The target is an SCP2 domain-containing protein: MPMKKERLYRAKLRFQRAVCSLVLTCLSRALRGLERCDSRVRGEMAQWPEGFCISMELPGGPALRLRHTKSKGLVPAGGPVHPDVAIRFKSVQDAFYLCTGRLGVAGAYAQHRFVLRGNVSSVMGFVRCVDIAEGYLFPRFWARRILKEVPFHEVPAVRVYLAVLLGK

The starting minibinder is: DSEVVETPNGMRGTYRLTDSNGNVYDVEMIAIPEDGDNFTLPFSYRGDEFDEEIRRQVLMEFYDFMERFRDYLERRRRQ

Here is the predicted structure of the unmutated complex.
């Protein structure tokens, strides 16, 4: 295999990890903010037991680790945790599809892109919160729904990826 | 059309969803009990991007599948 092809593959992975890291950070902040200002999210999180932990991990990183307490709400968990809800992506590319808004959490689950562990009620509540947060994080997705018959919708993720790779 | 099947090792749901343009999407959900009330899903990649219409349908099917799995776990625990 040519070394140029291997170098391009590694660069692609580094890029995808960077995008995922940014989106996971945004998701963390969105969930924390939504607990304060969205009654649906607050209602779901109020049902979580004290010290409830969530983990979302990519192979080789990055990872999102959160802890919920009654006194502080949803905050970052330092270091390794024993999560009540764990999402482990099978590959960086699978996480990238979720992180770029191409799939929702339920869709990524249905396409077998990650392993999901946890109590059923807790998992359903967390997925509901993430679905709400994704609506705030991807407003462009809503605009494209209005224009979904335009060929642009079918290409946007590929063109965005190419534009970023080329520095556009 | 949808089908939810209980097996000795877990639960499997298959769903055929159609969007307003007539595109058909085959979706599969698998849940396997672990120790206690936890579960994992063994995986293979399938399918394309979902538009918003299909994403909402898959989300609703996911919730229904998880509720059925909770009932399955309770029945299994009683044995």
């Amino acid at each position: 295999m040519p070394m140029k092809k291997e170098r391009l593959y590694r660069a692609k992975l580094r890029f995808q990890r960077a995008v995922c890291s940014l989106v996971l950070t945004c998701l963390s902040r969105a969930l924390r903010g939504l607990e304060r200002c969205d009654s649906r999210v607050r209602g779901e999180m109020a049902q979580w037991p004290e010290g409830f932990c969530i983990s979302m991990e990519l192979p080789g990183g990055p990872a999102l680790r959160l802890r919920h307490t009654k006194s502080k709400g949803l905050v970052p968990a330092g270091g390794p945790v024993h999560p009540d809800v764990a999402i482990r992506f099978k590959s960086v590319q699978d996480a990238f599809y979720l992180c770029t808004g191409r799939l929702g959490v339920a869709g990524a689950y249905a396409q077998h892109r990650f392993v999901l562990r946890g109590n059923v009620s807790s998992v359903m509540g967390f997925v509901r919160c993430v679905d709400i947060a994704e609506g705030y994080l991807f407003p462009r997705f809503w605009a494209r729904r209005i224009l979904k018959e335009v060929p642009f919708h079918e290409v946007p993720a590929v063109r965005v990826y190419l534009a970023v790779l080329l520095g556009k | 059309d949808s089908e939810v099947v209980e097996t000795p090792n877990g639960m499997r749901g298959t769903y055929r969803l159609t969007d307003s343009n007539g595109n058909v999407y085959d979706v599969e959900m698998i849940a396997i009990p672990e120790d206690g009330d936890n579960f994992t899903l063994p995986f293979s990649y399938r399918g394309d991007e979902f538009d918003e219409e299909i994403r909402r349908q898959v989300l609703m099917e996911f919730y229904d599948f998880m509720e059925r799995f909770r009932d399955y776990l309770e029945r299994r625990r009683r044995q």

Every structure and outcome here is a computed prediction, not a laboratory measurement.

Binder Glu34 forms a salt bridge with target Arg117, and binder Asn38 rests on target Gly118. Judge the Glu34Ile, Asn38Val candidate: does predicted binding drop?

Result: Yes, it drops sharply, and the binder cannot be placed reliably. This exposed target strand may prefer polar neighbors, though either mutation could be responsible. The starting design remains the running best.

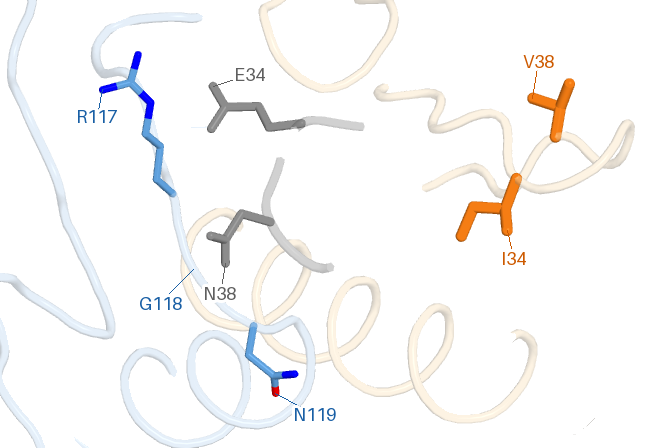
Glu34Ile and Asn38Val are overlaid on the earlier pose, with old side chains gray, new ones orange, and target Arg117 and Gly118 blue. The close-ups each come from a single predicted structure, whose polar contacts are dashed; the text goes by what most predictions agree on, which may be fewer bonds.

Binder Arg55 pairs with target Glu134, while Arg46 and Phe65 graze target Gln111 and Tyr109, respectively. True or false: relative to the running best, Arg46Lys, Arg55His and Phe65Ser would favor predicted binding.

Result: False; they strongly disfavor it, leaving no dependable pose. Histidine, shorter and mostly uncharged, probably cannot keep the salt bridge, and serine may weaken the binder's helix.

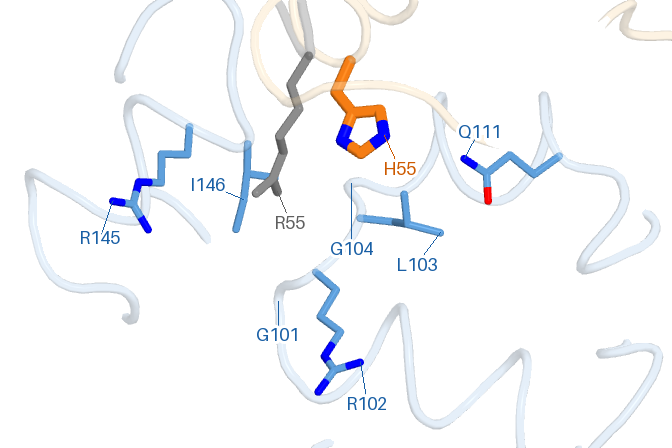
Arg55His is shown with target Arg102 and Leu103.

Binder Phe50 lies against target Leu103, Gly107 and Gln111, Arg55 pairs with target Glu134, and Phe62 contacts target Ala106, Tyr109, Leu116 and Val127. Do Phe50Trp, Arg55Tyr and Phe62Pro confer improved recognition?

Result: No, predicted recognition worsens, and the binder's placement is uncertain. Proline is a plausible cause, since it removes a well-packed ring and tends to break helices.

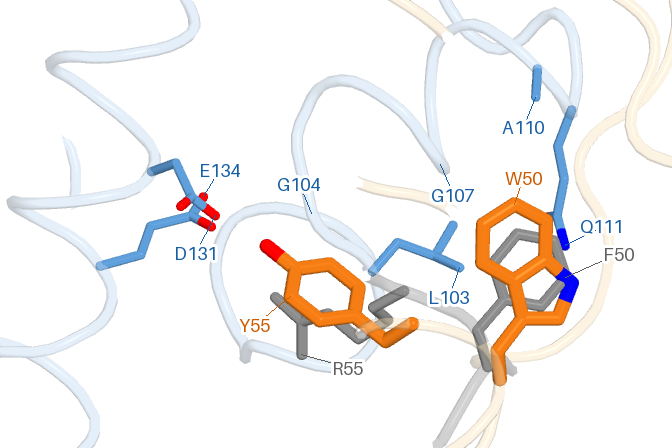
Phe50Trp and Arg55Tyr are overlaid on the earlier pose with target Leu103, Gln111 and Glu134.

Binder Tyr45, in a loop, brushes target Gln111 and Arg113; helical Met66 nestles among target Tyr109, Val120 and Met124. If Tyr45Trp and Met66Trp went into the binder, would the complex be more or less stable?

Result: Less stable, by prediction, with no trustworthy pose. Rigid, bulky tryptophan may not fit where flexible methionine does.

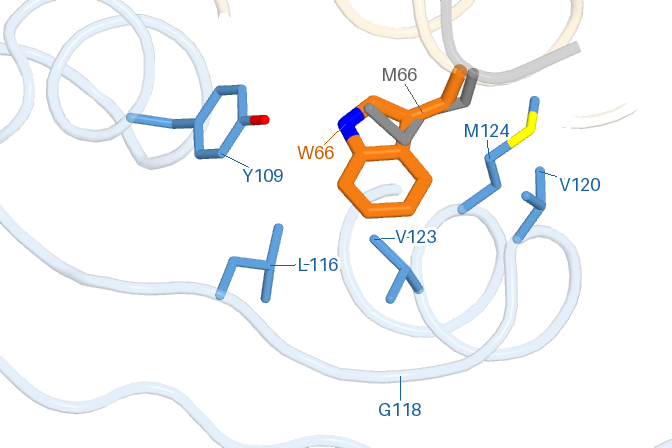
Met66Trp appears with target Tyr109, Val120 and Met124.

Binder Glu49 and Arg55 form salt bridges with target Arg102 and Glu134, respectively, and Leu73 just reaches target Val120. Would one anticipate the Glu49Ile, Arg55Leu, Leu73Tyr candidate to bind less well than the running best?

Result: Yes, weaker binding is predicted. No clear arrangement emerges, but trading two charge pairs for hydrocarbon side chains is a likely cost.

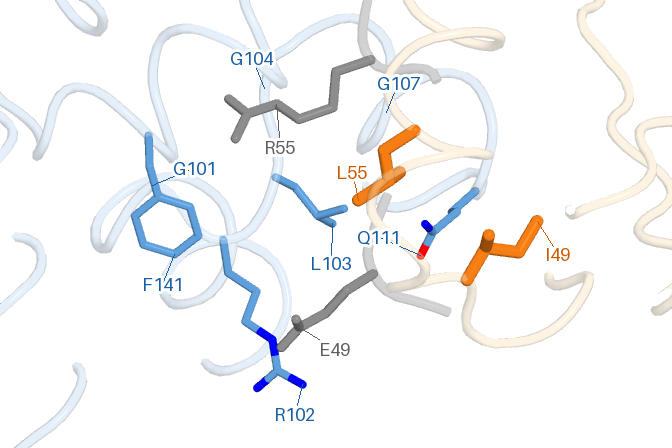
Glu49Ile and Arg55Leu are drawn with target Arg102 and Leu103.

On the binder's strands, Glu34 pairs with target Arg117 and Phe39 contacts target Leu116, Val120 and Val123. Judge the Glu34Asn, Phe39Leu candidate: does predicted binding drop?

Result: No, it holds steady. Asparagine only grazes target Arg117, and leucine keeps just target Leu116. New contacts, including a salt bridge from binder Arg56 to target Glu149, may compensate. Neither mutation is carried forward.

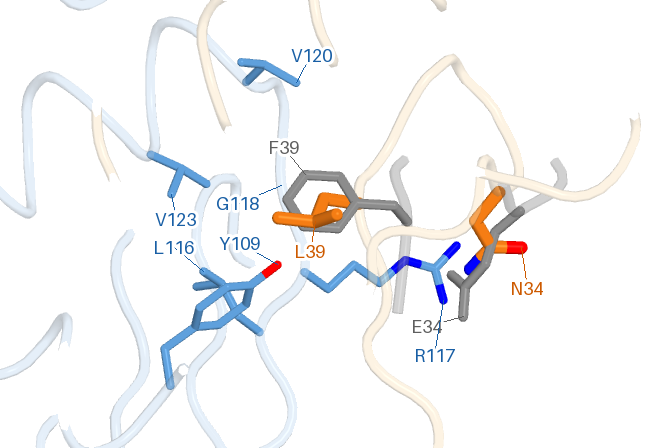
Glu34Asn and Phe39Leu appear with target Leu116, Arg117 and Val120.

Binder Tyr45 and Arg46 both skim target Gln111, the tyrosine also reaching target Arg113. True or false: relative to the running best, Tyr45Asp and Arg46Glu would favor binding.

Result: False; predicted binding is essentially unaffected. Neither acidic residue contacts the target consistently, and their predecessors probably offer little to lose. The running best is unchanged.

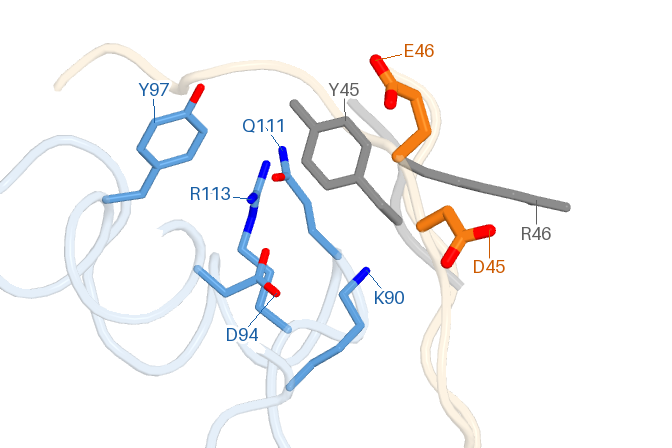
Tyr45Asp and Arg46Glu are shown with target Gln111 and Arg113.

Binder Thr40 sits against target Val115 and Arg117, and Glu67 against target Met124. Do Thr40Tyr and Glu67Phe confer improved recognition?

Result: No; predicted recognition is about the same. Tyrosine keeps only target Val115 and phenylalanine still meets target Met124, so the rings apparently add little. The starting design stays.

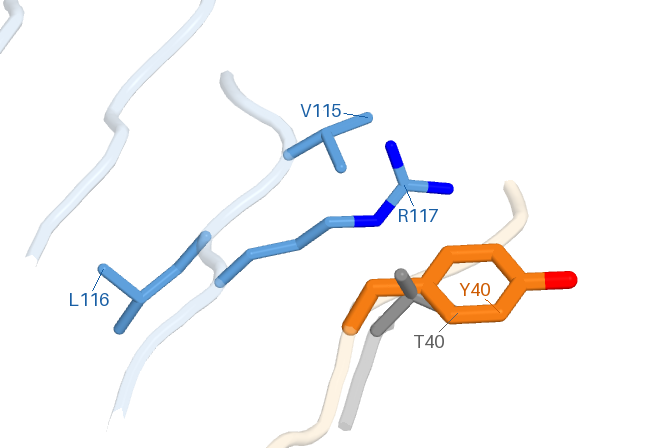
Thr40Tyr appears with target Val115, Leu116 and Arg117.

Binder Phe39 contacts target Leu116, Val120 and Val123, while helical Tyr63 leans on target Met124 and Arg128. If Phe39Val and Tyr63Phe went in, would the complex be more or less stable?

Result: More stable, by prediction, and this candidate becomes the running best. Binder Val39 makes no lasting contact, but Phe63 keeps both partners and adds target Val127. Shedding the hydroxyl may suit this largely hydrophobic helix face, although the two effects cannot be separated.

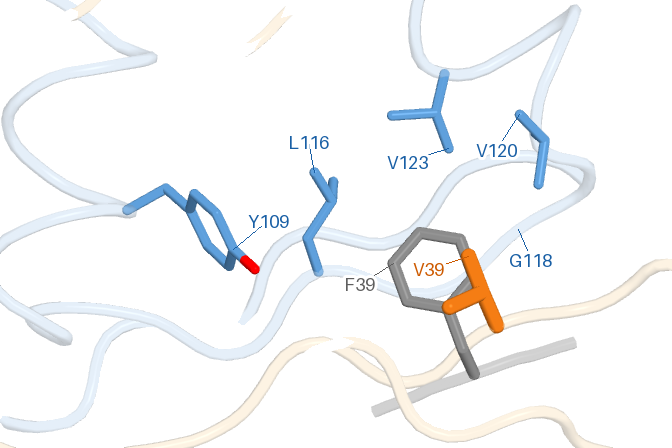
Phe39Val is drawn with target Leu116, Val120 and Val123.

In the running best's loop, Phe43 rests on target His112 and Tyr45 on target Gln111, which binder Asp48 also brushes. Would one anticipate the Phe43Val, Tyr45His, Asp48Pro candidate to bind less well?

Result: No; better binding is predicted, and all three mutations are kept. Each new residue hydrogen-bonds through its backbone: Val43 to target Lys90, and His45 and Pro48 to target Gln111. Smaller side chains and a stiffening proline may help the loop settle against the target.

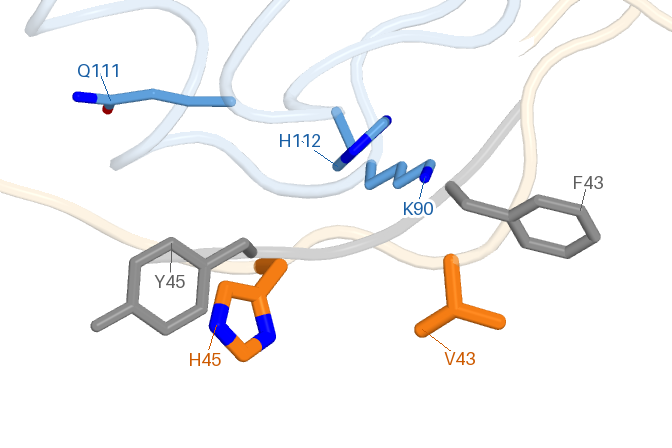
Phe43Val and Tyr45His appear with target Lys90, Gln111 and His112.

Binder Val39 now lightly touches target Tyr109, Leu116 through Gly118, and Val120. Binder Phe50 contacts target Leu103, Gly107 and Gln111 and shares a backbone hydrogen bond with target Arg102. Judge the Val39Leu, Phe50Leu candidate: does predicted binding drop?

Result: No, it climbs, and both mutations join the running best. Binder Leu39 packs against target Leu116 and Val120 and bonds backbone to backbone with target Gly118, as binder Asp37 does with target Val120. Binder Leu50 retains target Leu103 and Gln111. Leucine's longer reach at position 39 may help seat the binder's strand alongside the target's.

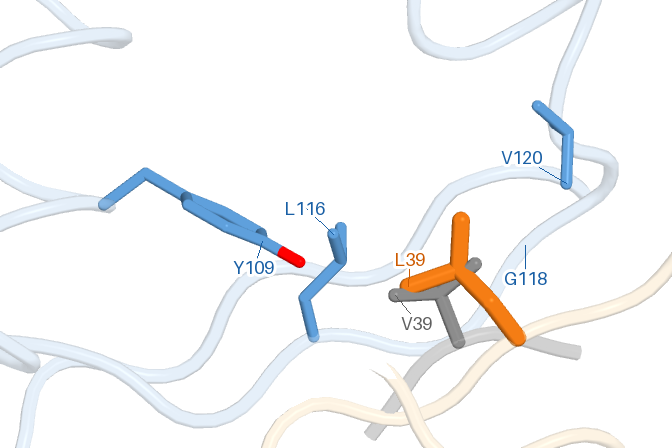
Val39Leu is shown with target Leu116, Gly118 and Val120.

Binder Leu39 engages target Leu116, Gly118 and Val120, Val43 bonds to target Lys90, and His45 now packs and hydrogen-bonds with target His112. True or false: relative to the running best, Leu39Val, Val43Phe and His45Tyr would favor binding.

Result: False; they are predicted to disfavor it greatly. Binder Val39 merely skims target Leu116 and Arg117. Binder Phe43 grazes target His112, to which Tyr45 keeps only a backbone bond. Strand and loop seem to loosen together.

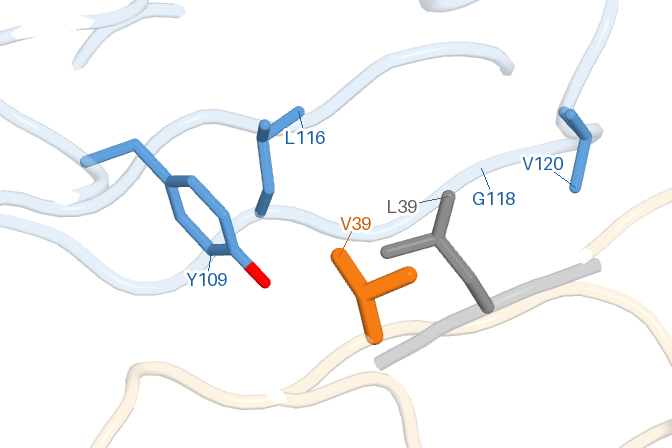
Leu39Val appears with target Tyr109, Leu116 and Val120.

Binder Leu39 holds target Leu116, Gly118 and Val120, Glu49 brushes target Gln111 and Arg113, and Leu50 meets target Leu103 and Gln111. Do Leu39Val, Glu49Phe and Leu50Phe confer improved recognition?

Result: No, predicted recognition worsens markedly. Binder Phe49 and Phe50 lie on target Leu103 and Arg102, respectively, while Val39 faintly touches target Lys90 and His112. These changed partners suggest that the binder has shifted.

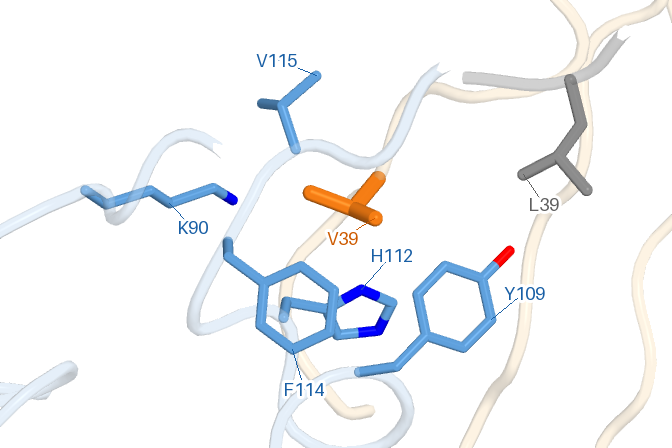
Leu39Val is shown with target Lys90 and His112, the earlier binder overlaid on the new pose.

Binder Leu39 contacts target Leu116, Gly118 and Val120, and Val43 bonds to target Lys90. If only Leu39Val and Val43Phe went in, would the complex be more or less stable?

Result: Much less stable, by prediction. Valine retains target Gly118 and Val120 but loses Leu116; phenylalanine exchanges the hydrogen bond for packing on target His112. Both residues occur in an earlier running best, so their cost may depend on the surrounding sequence.

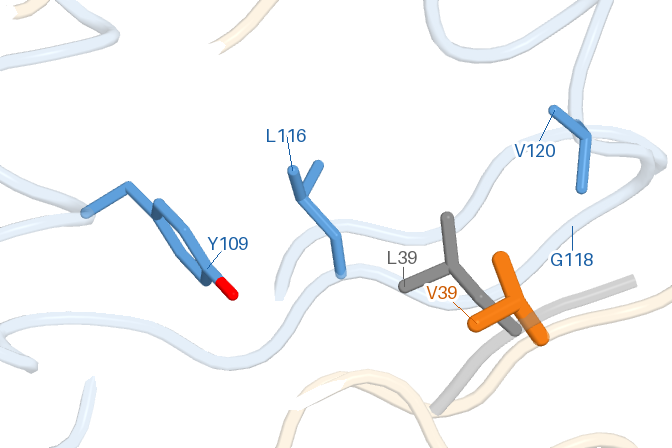
Leu39Val is drawn with target Leu116, Gly118 and Val120.

Binder Gly47 shares a backbone hydrogen bond with target Gln111, and Glu49 skims target Gln111 and Arg113. Would one anticipate the Gly47Gln, Glu49Leu candidate to bind less well than the running best?

Result: Yes, weaker binding is expected. Leucine gains target Leu103, but glutamine loses the backbone bond. Binder Leu39 and His45 also stop packing against target Val120 and His112, respectively. Glycine may permit a loop shape that glutamine resists.

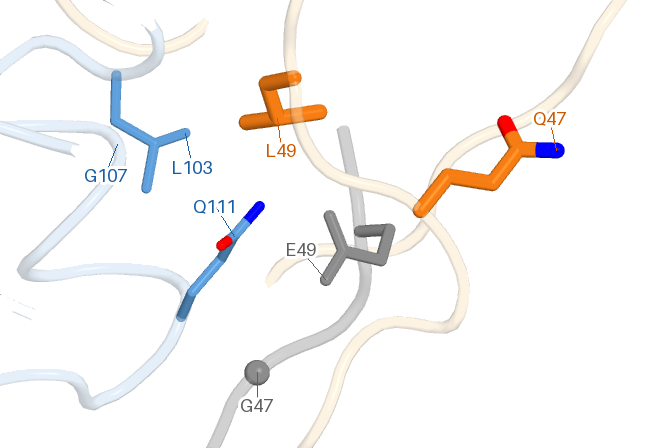
Gly47Gln and Glu49Leu appear with target Leu103 and Gln111, the earlier binder overlaid on the new pose.

The best design overall, predicted to bind far better than the start, is: DSEVVETPNGMRGTYRLTDSNGNVYDVEMIAIPEDGDNLTLPVSHRGPELDEEIRRQVLMEFFDFMERFRDYLERRRRQ

It carries Phe39Leu, Phe43Val, Tyr45His, Asp48Pro, Phe50Leu and Tyr63Phe.

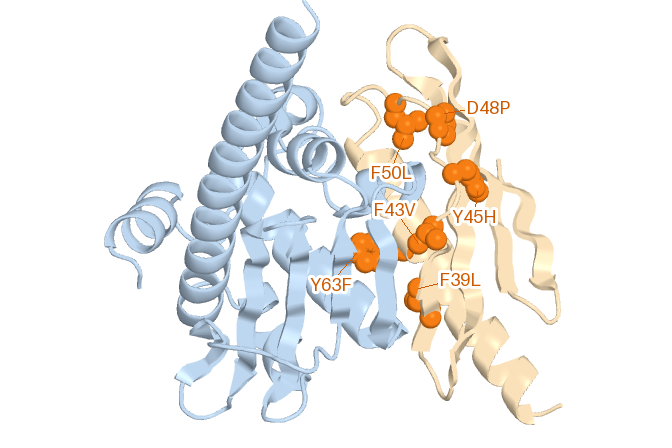
The final complex shows the target in pale blue, the binder in pale orange, and side chains differing from the start as orange spheres.

Because every candidate combines mutations, preferences at single positions are inferences. On the binder's strand, the predictions favor leucine at 39, reaching target Leu116 and Val120. In the loop, they favor Val43, His45, Gly47 and Pro48, whose backbones bond to target Lys90, Gln111 and His112, with Leu50 covering target Leu103. On the helix, they favor hydrophobic Phe62, Phe63 and Met66 against target Tyr109, Met124 and Val127, plus positively charged Arg55 opposite target Glu134.

They argue against proline at binder position 62, tryptophan at 66, and hydrophobic replacements at 34 and 38 together. Once the loop is reshaped, they also disfavor combinations that shorten Leu39, restore Phe43 or replace Gly47.